# Mutating a nanobody against a BrnT family toxin

The target, an archaeal BrnT family toxin: MPDWKNIKLLYGDNTLDHIARHRVSLSEVHNVFDGFFIPYRINVNGALRYFVLGESYGRVLVVILEPSGTNEMLLITAFDAPDSKKKLYRGKLKSE

The starting nanobody: QVQLQESGGGLVQAGGSLRLSCAASGNIAGIGGYGWYRQAPGKERELVASIISDGRTNYADSVKGRFTISRDNAKNTVYLQMNSLKPEDTAVYYCAAAFGVRPRRREYSESSYDYWGQGTQVTVSS

The two are predicted to dock like this:
Amino acid sequence: MPDWKNIKLLYGDNTLDHIARHRVSLSEVHNVFDGFFIPYRINVNGALRYFVLGESYGRVLVVILEPSGTNEMLLITAFDAPDSKKKLYRGKLKSE
Amino acid sequence: QVQLQESGGGLVQAGGSLRLSCAASGNIAGIGGYGWYRQAPGKERELVASIISDGRTNYADSVKGRFTISRDNAKNTVYLQMNSLKPEDTAVYYCAAAFGVRPRRREYSESSYDYWGQGTQVTVSS
């Protein structure tokens, strides 16, 4: 289980360009991990990934990570959460 | 899906000790904290102890100095060491897990706990 408070995000320029096409900045990705976030373990074609639901100043985002070492996470993509996931996140945040 | 299974409850004489265990399984990656709650007959459920992902612990005043919460990350298990037990500690003890990571919170409210075990009976006789 990852130590979510001490994860190290790994990324290259191609990844930053990719998330920029979703209008997501690296700063917004970092903001997800500074607030309330919900990681889900997912399997993509036999590979472990994390689907992380969080926010940057009210903007609900999905961040997709792939583990690549001890507490190291490769940033795969980030995008606006679909409406069902926004409702889930906001509902859980509200009960906080 | 997260499943929590408590064990270690039973009958003990006043002044004695018990250690409760809570084994977590399933999609546990998203758990930000654990709590032990208890409910005596005719009473509302109350927080006994909690431990969050940064290791910070909280205790009810009635158990401070007697009870210790801890976790073993390798075994995905949370413990409640209960020493100097009193008849007033008699209750069903529940393990609970809060889904979601809250880096800035030092303690969670009861509504933050999404998953609950079945409970284990602790009976302290005088």

The site spans the target's N-terminus, a loop and strand from Gly35 to Arg41, and the C-terminal helix and tail. The nanobody's CDR3 loop supplies most starting contacts, helped by CDR1 and CDR2. Numbering is sequential along each chain.

Every structure and binding outcome here is a computational prediction, not a measurement. Each candidate is compared with the parent sequence, the best design up to that point.

1. What does Arg102→Tyr do in CDR3? It is predicted to improve binding. Arginine forms a salt bridge with the target's Glu96 but sits near the like-charged Lys92. Tyrosine keeps the packing on Phe36 and Glu96, hydrogen-bonds to Glu96 and probably relieves the repulsion. The binder's Ile28, Arg104 and Arg105 also gain contacts, and this becomes the parent sequence.

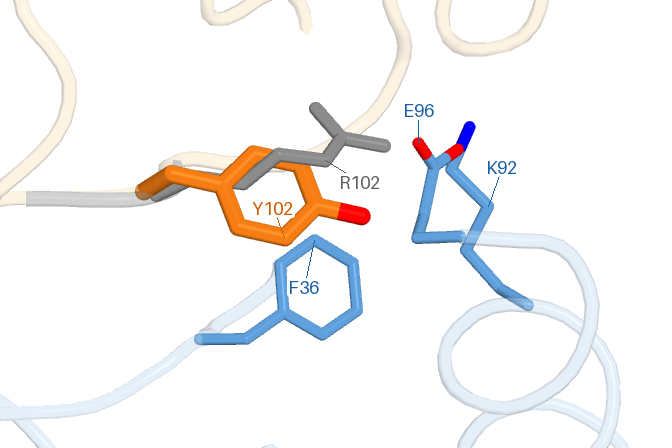
Arg102→Tyr beside target Phe36, Lys92 and Glu96, with the old side chain gray, the new one orange and target residues blue. Throughout, dashed lines are the polar contacts of just the one model drawn; a bond that most other predictions lack is treated as absent in the text.

2. How does Asp114→Asn fare in CDR3? It comes out behind in the prediction. Aspartate rests against the target's Lys92 in a salt bridge, whereas neutral asparagine makes no lasting contact. The binder's Phe99 and Tyr115 form new contacts with that lysine, but Phe99, Tyr102 and Ser112 lose hydrogen bonds.

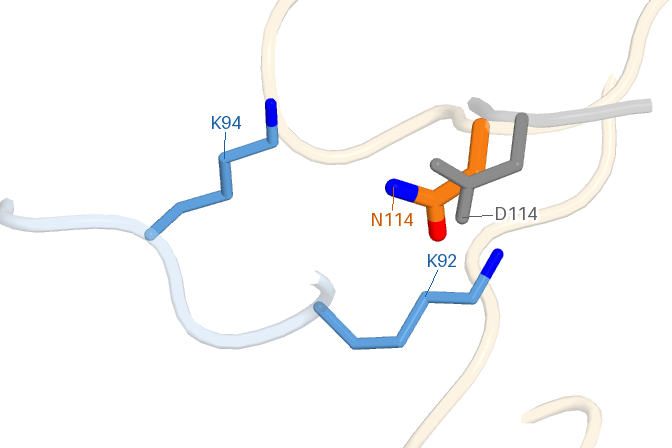
Asp114→Asn with target Lys92 and Lys94.

3. What happens with Asp54→Gln in CDR2? The modelled interface deteriorates sharply. Aspartate forms a salt bridge with the target's Lys5, which uncharged glutamine cannot do. The candidate has no reliable placement on the target, so the value of that charge pair is an inference.

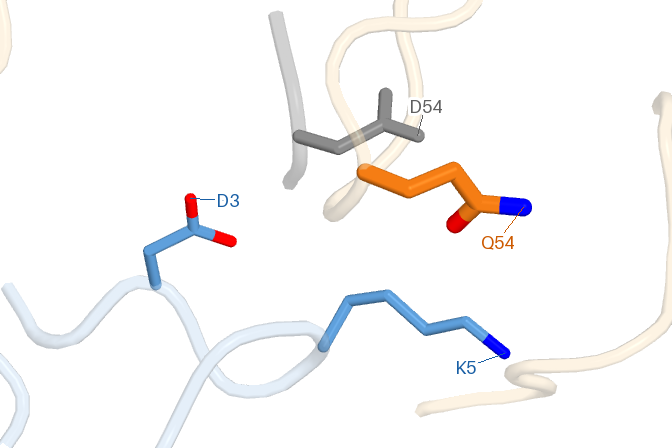
Asp54→Gln with target Asp3 and Lys5.

4. What is the effect of Ser112→Trp in CDR3? It is predicted to impair binding. Serine hydrogen-bonds to the target's Glu96 and, through its backbone, to Lys92. With tryptophan the binding geometry becomes uncertain, perhaps because the large ring lacks room.

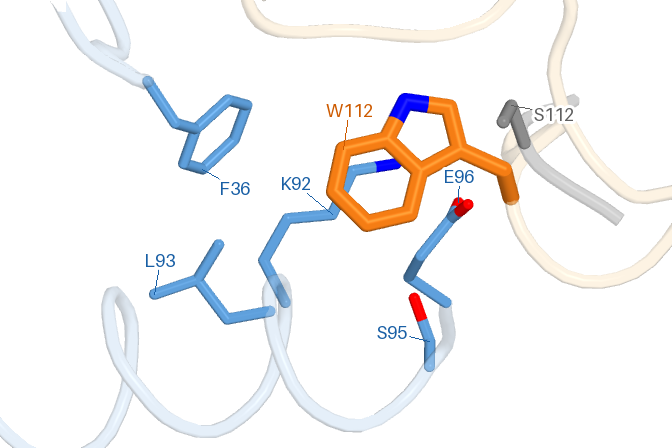
Ser112→Trp among target Phe36, Lys92, Leu93, Ser95 and Glu96.

5. How does Asp114→His compare? Predicted binding is about unchanged, and the parent sequence stays. Histidine gives up the salt bridge but still lies against the target's Lys92. The surrounding contacts shift just as they do with asparagine, which suggests that direct contact with this lysine matters more than negative charge itself.

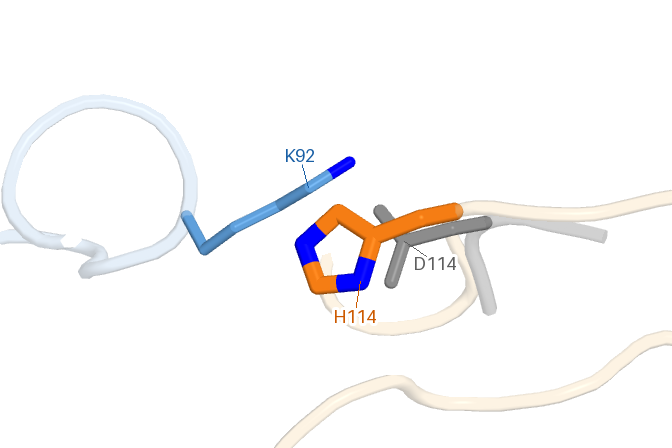
Asp114→His with target Lys92.

6. What follows from Tyr102→Gly? The candidate falls behind in the prediction. Tyrosine covers the target's Phe36 and Glu96, while glycine only grazes Lys5, Gly35 and Phe36. The binder's Pro103, Arg104 and Arg105 lose contacts too, although Asn27 gains one, so the side chain may help organize CDR3.

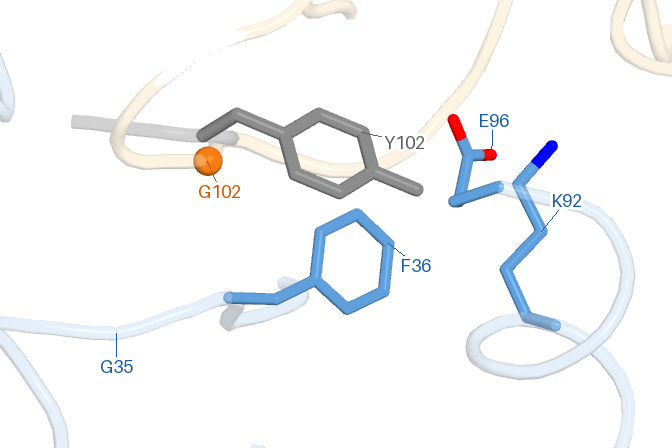
Tyr102→Gly near target Gly35, Phe36, Lys92 and Glu96.

7. Does Ile28→Val matter in CDR1? The prediction hardly moves, and the mutation is not kept. Isoleucine leans on the target's Met1, which the shorter valine scarcely reaches. That hydrophobic contact apparently contributes little.

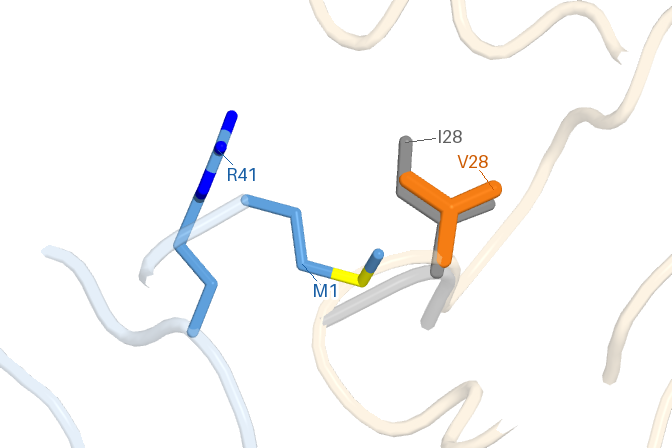
Ile28→Val with target Met1 and Arg41.

8. What does Tyr102→Val do? It is predicted to diminish binding greatly, and the complex cannot be modelled with confidence. Valine has neither tyrosine's reach across the target's Phe36 nor a hydroxyl for Glu96. Its branching near the backbone might also strain the loop, which could explain why it fares worse than glycine.

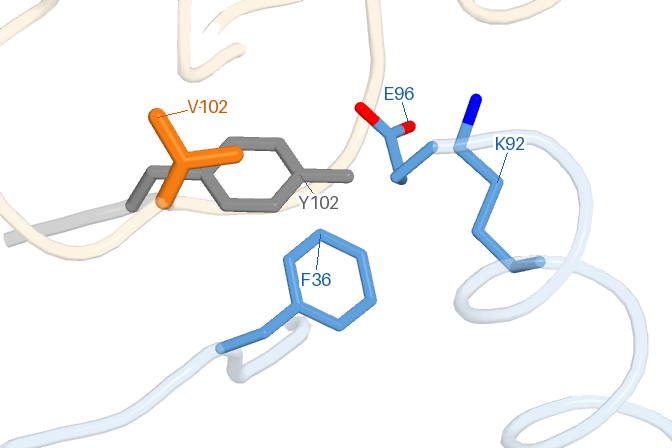
Tyr102→Val near target Phe36, Lys92 and Glu96.

9. How does Ile52→Glu fare in CDR2? The modelled interface deteriorates. Isoleucine only brushes the target's Lys5, and although glutamate could in principle pair with lysine, no dependable arrangement emerges. The contacts do not explain the loss.

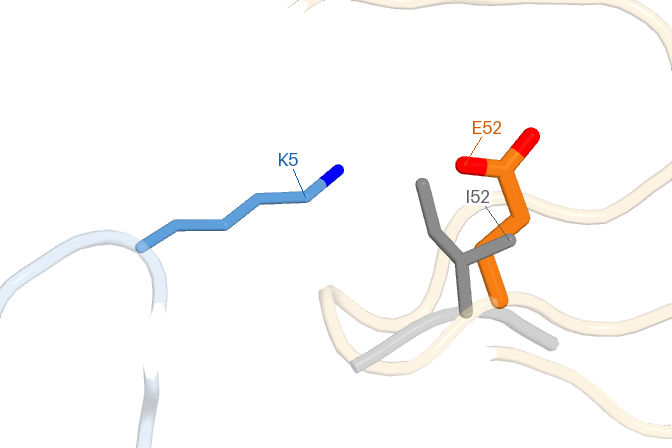
Ile52→Glu with target Lys5.

10. What changes with Ile28→Tyr? It comes out level in the prediction and is not adopted. The side chain moves from the target's Met1 to Ile38 and Tyr40, and the binder's Asn27 and Ala29 gain backbone hydrogen bonds with that strand. Meanwhile binder Phe99 loses its packing on target Tyr40, and Asp54 its packing on Lys5, so gains and losses seem to cancel.

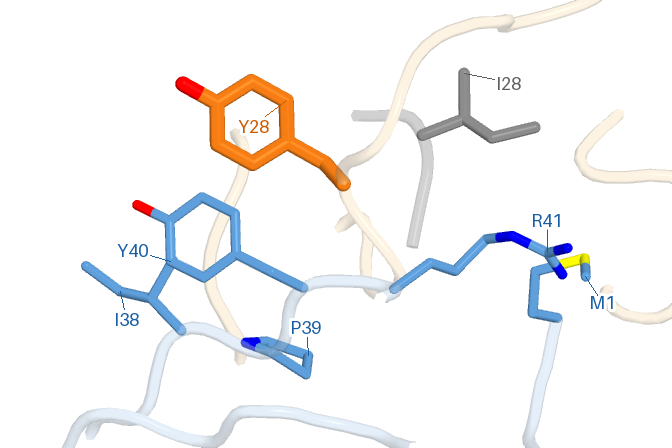
Ile28→Tyr with target Met1, Ile38, Pro39, Tyr40 and Arg41.

11. What happens with Gly100→Asp in CDR3? It is predicted to impair binding severely. Glycine lightly touches the target's Phe36, Phe37 and Ile38, and the aspartate candidate finds no convincing position. A charged side chain is probably both too large and too polar for this hydrophobic surface.

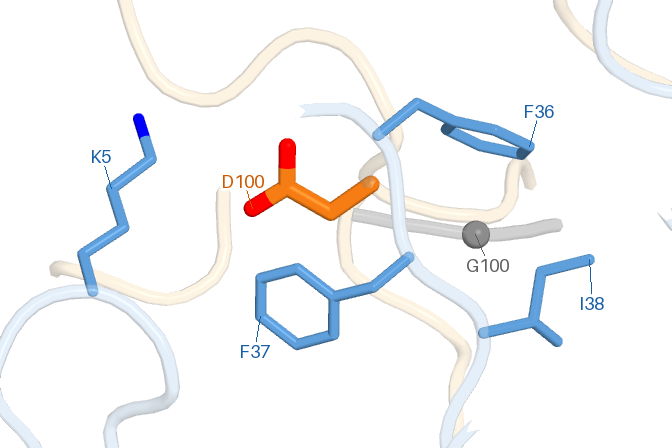
Gly100→Asp laid onto the parent's pose, beside target Lys5, Phe36, Phe37 and Ile38.

12. What is the effect of Asn27→Tyr in CDR1? The candidate comes out far behind in the prediction. Asparagine sits at the fringe of the target's Pro39, Tyr40 and Arg41, and with tyrosine the placement is unreliable. The ring may crowd the strand, though such light contacts say little about the cause.

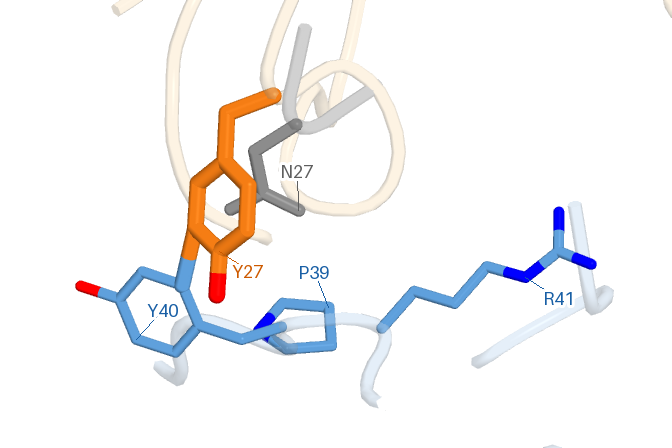
Asn27→Tyr near target Pro39, Tyr40 and Arg41.

13. How does Gly32→Asp fare in CDR1? It is predicted to boost binding greatly. Glycine has no persistent contact, while aspartate forms a salt bridge with the target's Lys5, the likely source of the gain. Binder Val101 now also meets Lys5, and binder Asn27 settles against target Arg41, hydrogen-bonding to its backbone. Although the binder's Asp54, Tyr102 and Arg104 each give up an interaction, this becomes the parent sequence.

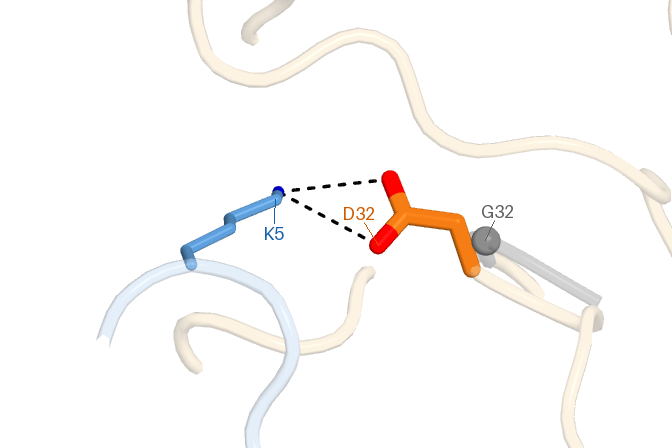
Gly32→Asp with target Lys5.

14. What does Ser112→Gln do? It is predicted to diminish binding. Serine has no stable contact in this parent's model, whereas glutamine rests on the target's Glu96 and hydrogen-bonds to it, as binder Tyr102 does once more. These added contacts do not account for the outcome, but together with tryptophan, the result suggests a preference for a small residue.

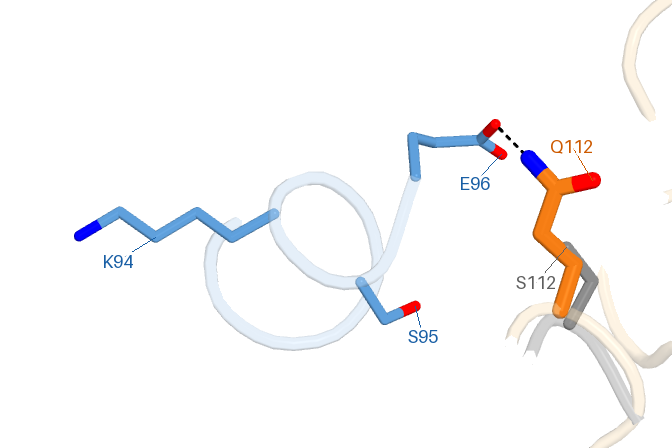
Ser112→Gln with target Lys94, Ser95 and Glu96.

15. How does Asn27→His compare? The modelled interface deteriorates badly. Asparagine lies against the target's Tyr40 and Arg41 and hydrogen-bonds to the Arg41 backbone. Histidine keeps none of this, and binder Ala29 slips off target Tyr50. Both rings tried here suggest that the position needs a compact polar side chain.

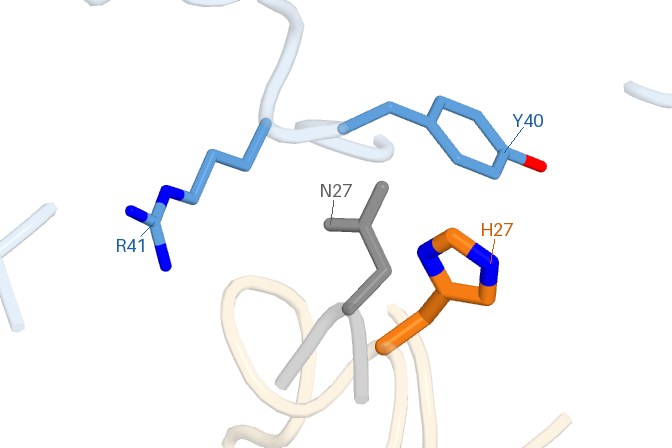
Asn27→His with target Tyr40 and Arg41.

16. What follows from Gly100→Pro? The candidate lands far behind in the prediction, with no trustworthy model of the complex. Proline adds bulk where glycine skims the target's Phe36, Phe37 and Ile38, and it restricts the backbone. Since aspartate also fares poorly, glycine's small size or flexibility probably matters.

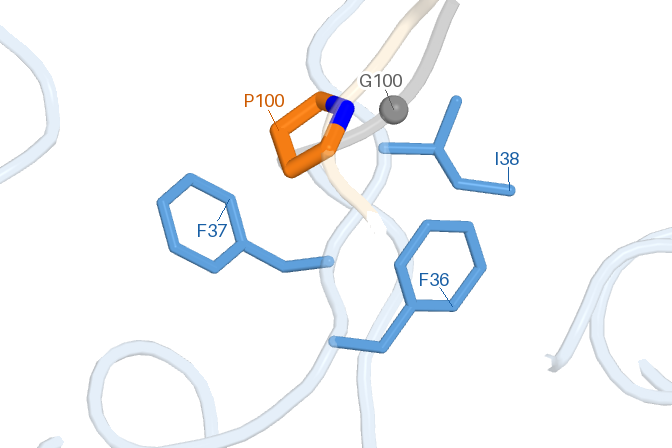
Gly100→Pro laid onto the parent's pose, beside target Phe36, Phe37 and Ile38.

17. What happens with Gly26→Glu in CDR1? It is predicted to impair binding severely. Glycine makes no consistent contact, and glutamate only just reaches the target's Arg41. Binder Asn27 loses its side-chain hold on that arginine, while Asn27 and Ala29 gain backbone hydrogen bonds to the strand. Replacing glycine may reshape CDR1, but the contacts hardly explain so large a drop.

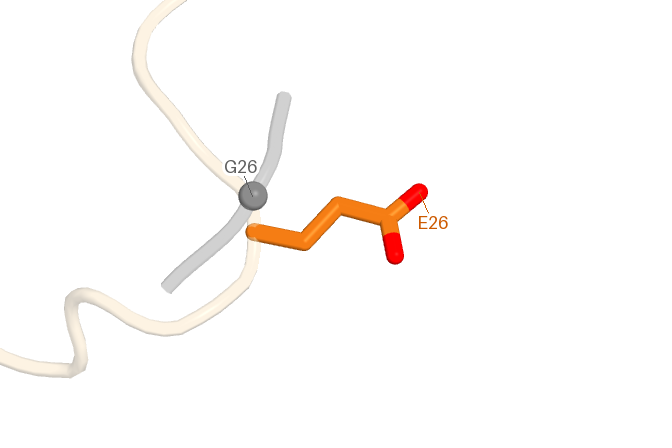
Gly26→Glu, with no target residue close enough to be drawn.

18. What is the effect of Phe99→Tyr in CDR3? The modelled interface improves. Tyrosine keeps phenylalanine's packing against the target's Ile38 and Tyr40 and adds a hydrogen bond to the Pro39 backbone. The hydroxyl seems to anchor a ring that already fits, and the mutation is kept.

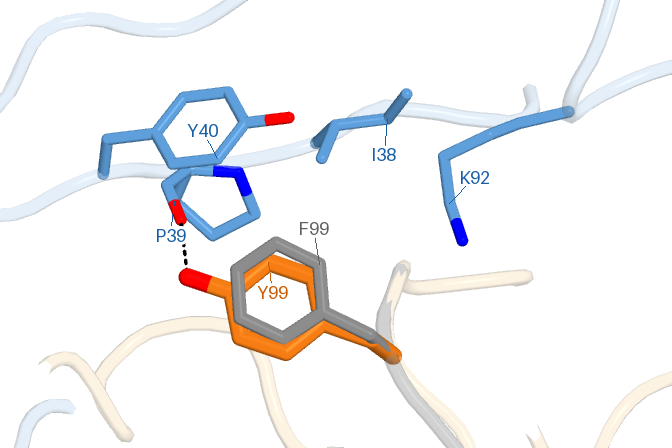
Phe99→Tyr with target Ile38, Pro39, Tyr40 and Lys92.

The best design carries Gly32→Asp/Phe99→Tyr/Arg102→Tyr. It comes out far ahead of the starting nanobody in the prediction, with a confidently modelled interface.

Its sequence: QVQLQESGGGLVQAGGSLRLSCAASGNIAGIDGYGWYRQAPGKERELVASIISDGRTNYADSVKGRFTISRDNAKNTVYLQMNSLKPEDTAVYYCAAAYGVYPRRREYSESSYDYWGQGTQVTVSS

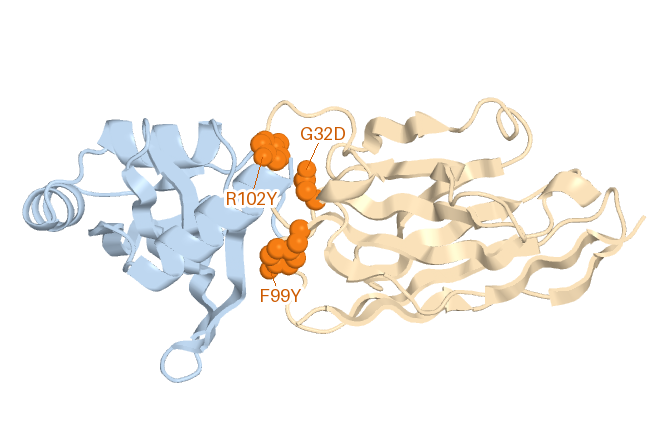
The final complex, with the target pale blue, the binder pale orange and the side chains that differ from the start as orange spheres.

What does this target want from a binder? The predictions favor tyrosines at binder positions 99 and 102, the first over the target's Ile38 and Tyr40 with its hydroxyl reaching the Pro39 backbone, the second over Phe36, Leu93 and Glu96. Between them, binder Val101 covers target Trp4, Lys5, Phe37 and Pro39 and pairs with the Phe37 backbone, though this valine was never varied.

Around that core, the predictions favor complementary polar partners: binder Asp32 for target Lys5, Asn27 for the Arg41 backbone, and aspartate or histidine at 114 for Lys92. Binder position 28 accepts hydrophobic side chains of several sizes.

They disfavor replacing the binder's Gly26 or Gly100, putting a ring at 27, shrinking 102 or enlarging Ser112, as well as glutamate at 52, glutamine at 54 and asparagine at 114.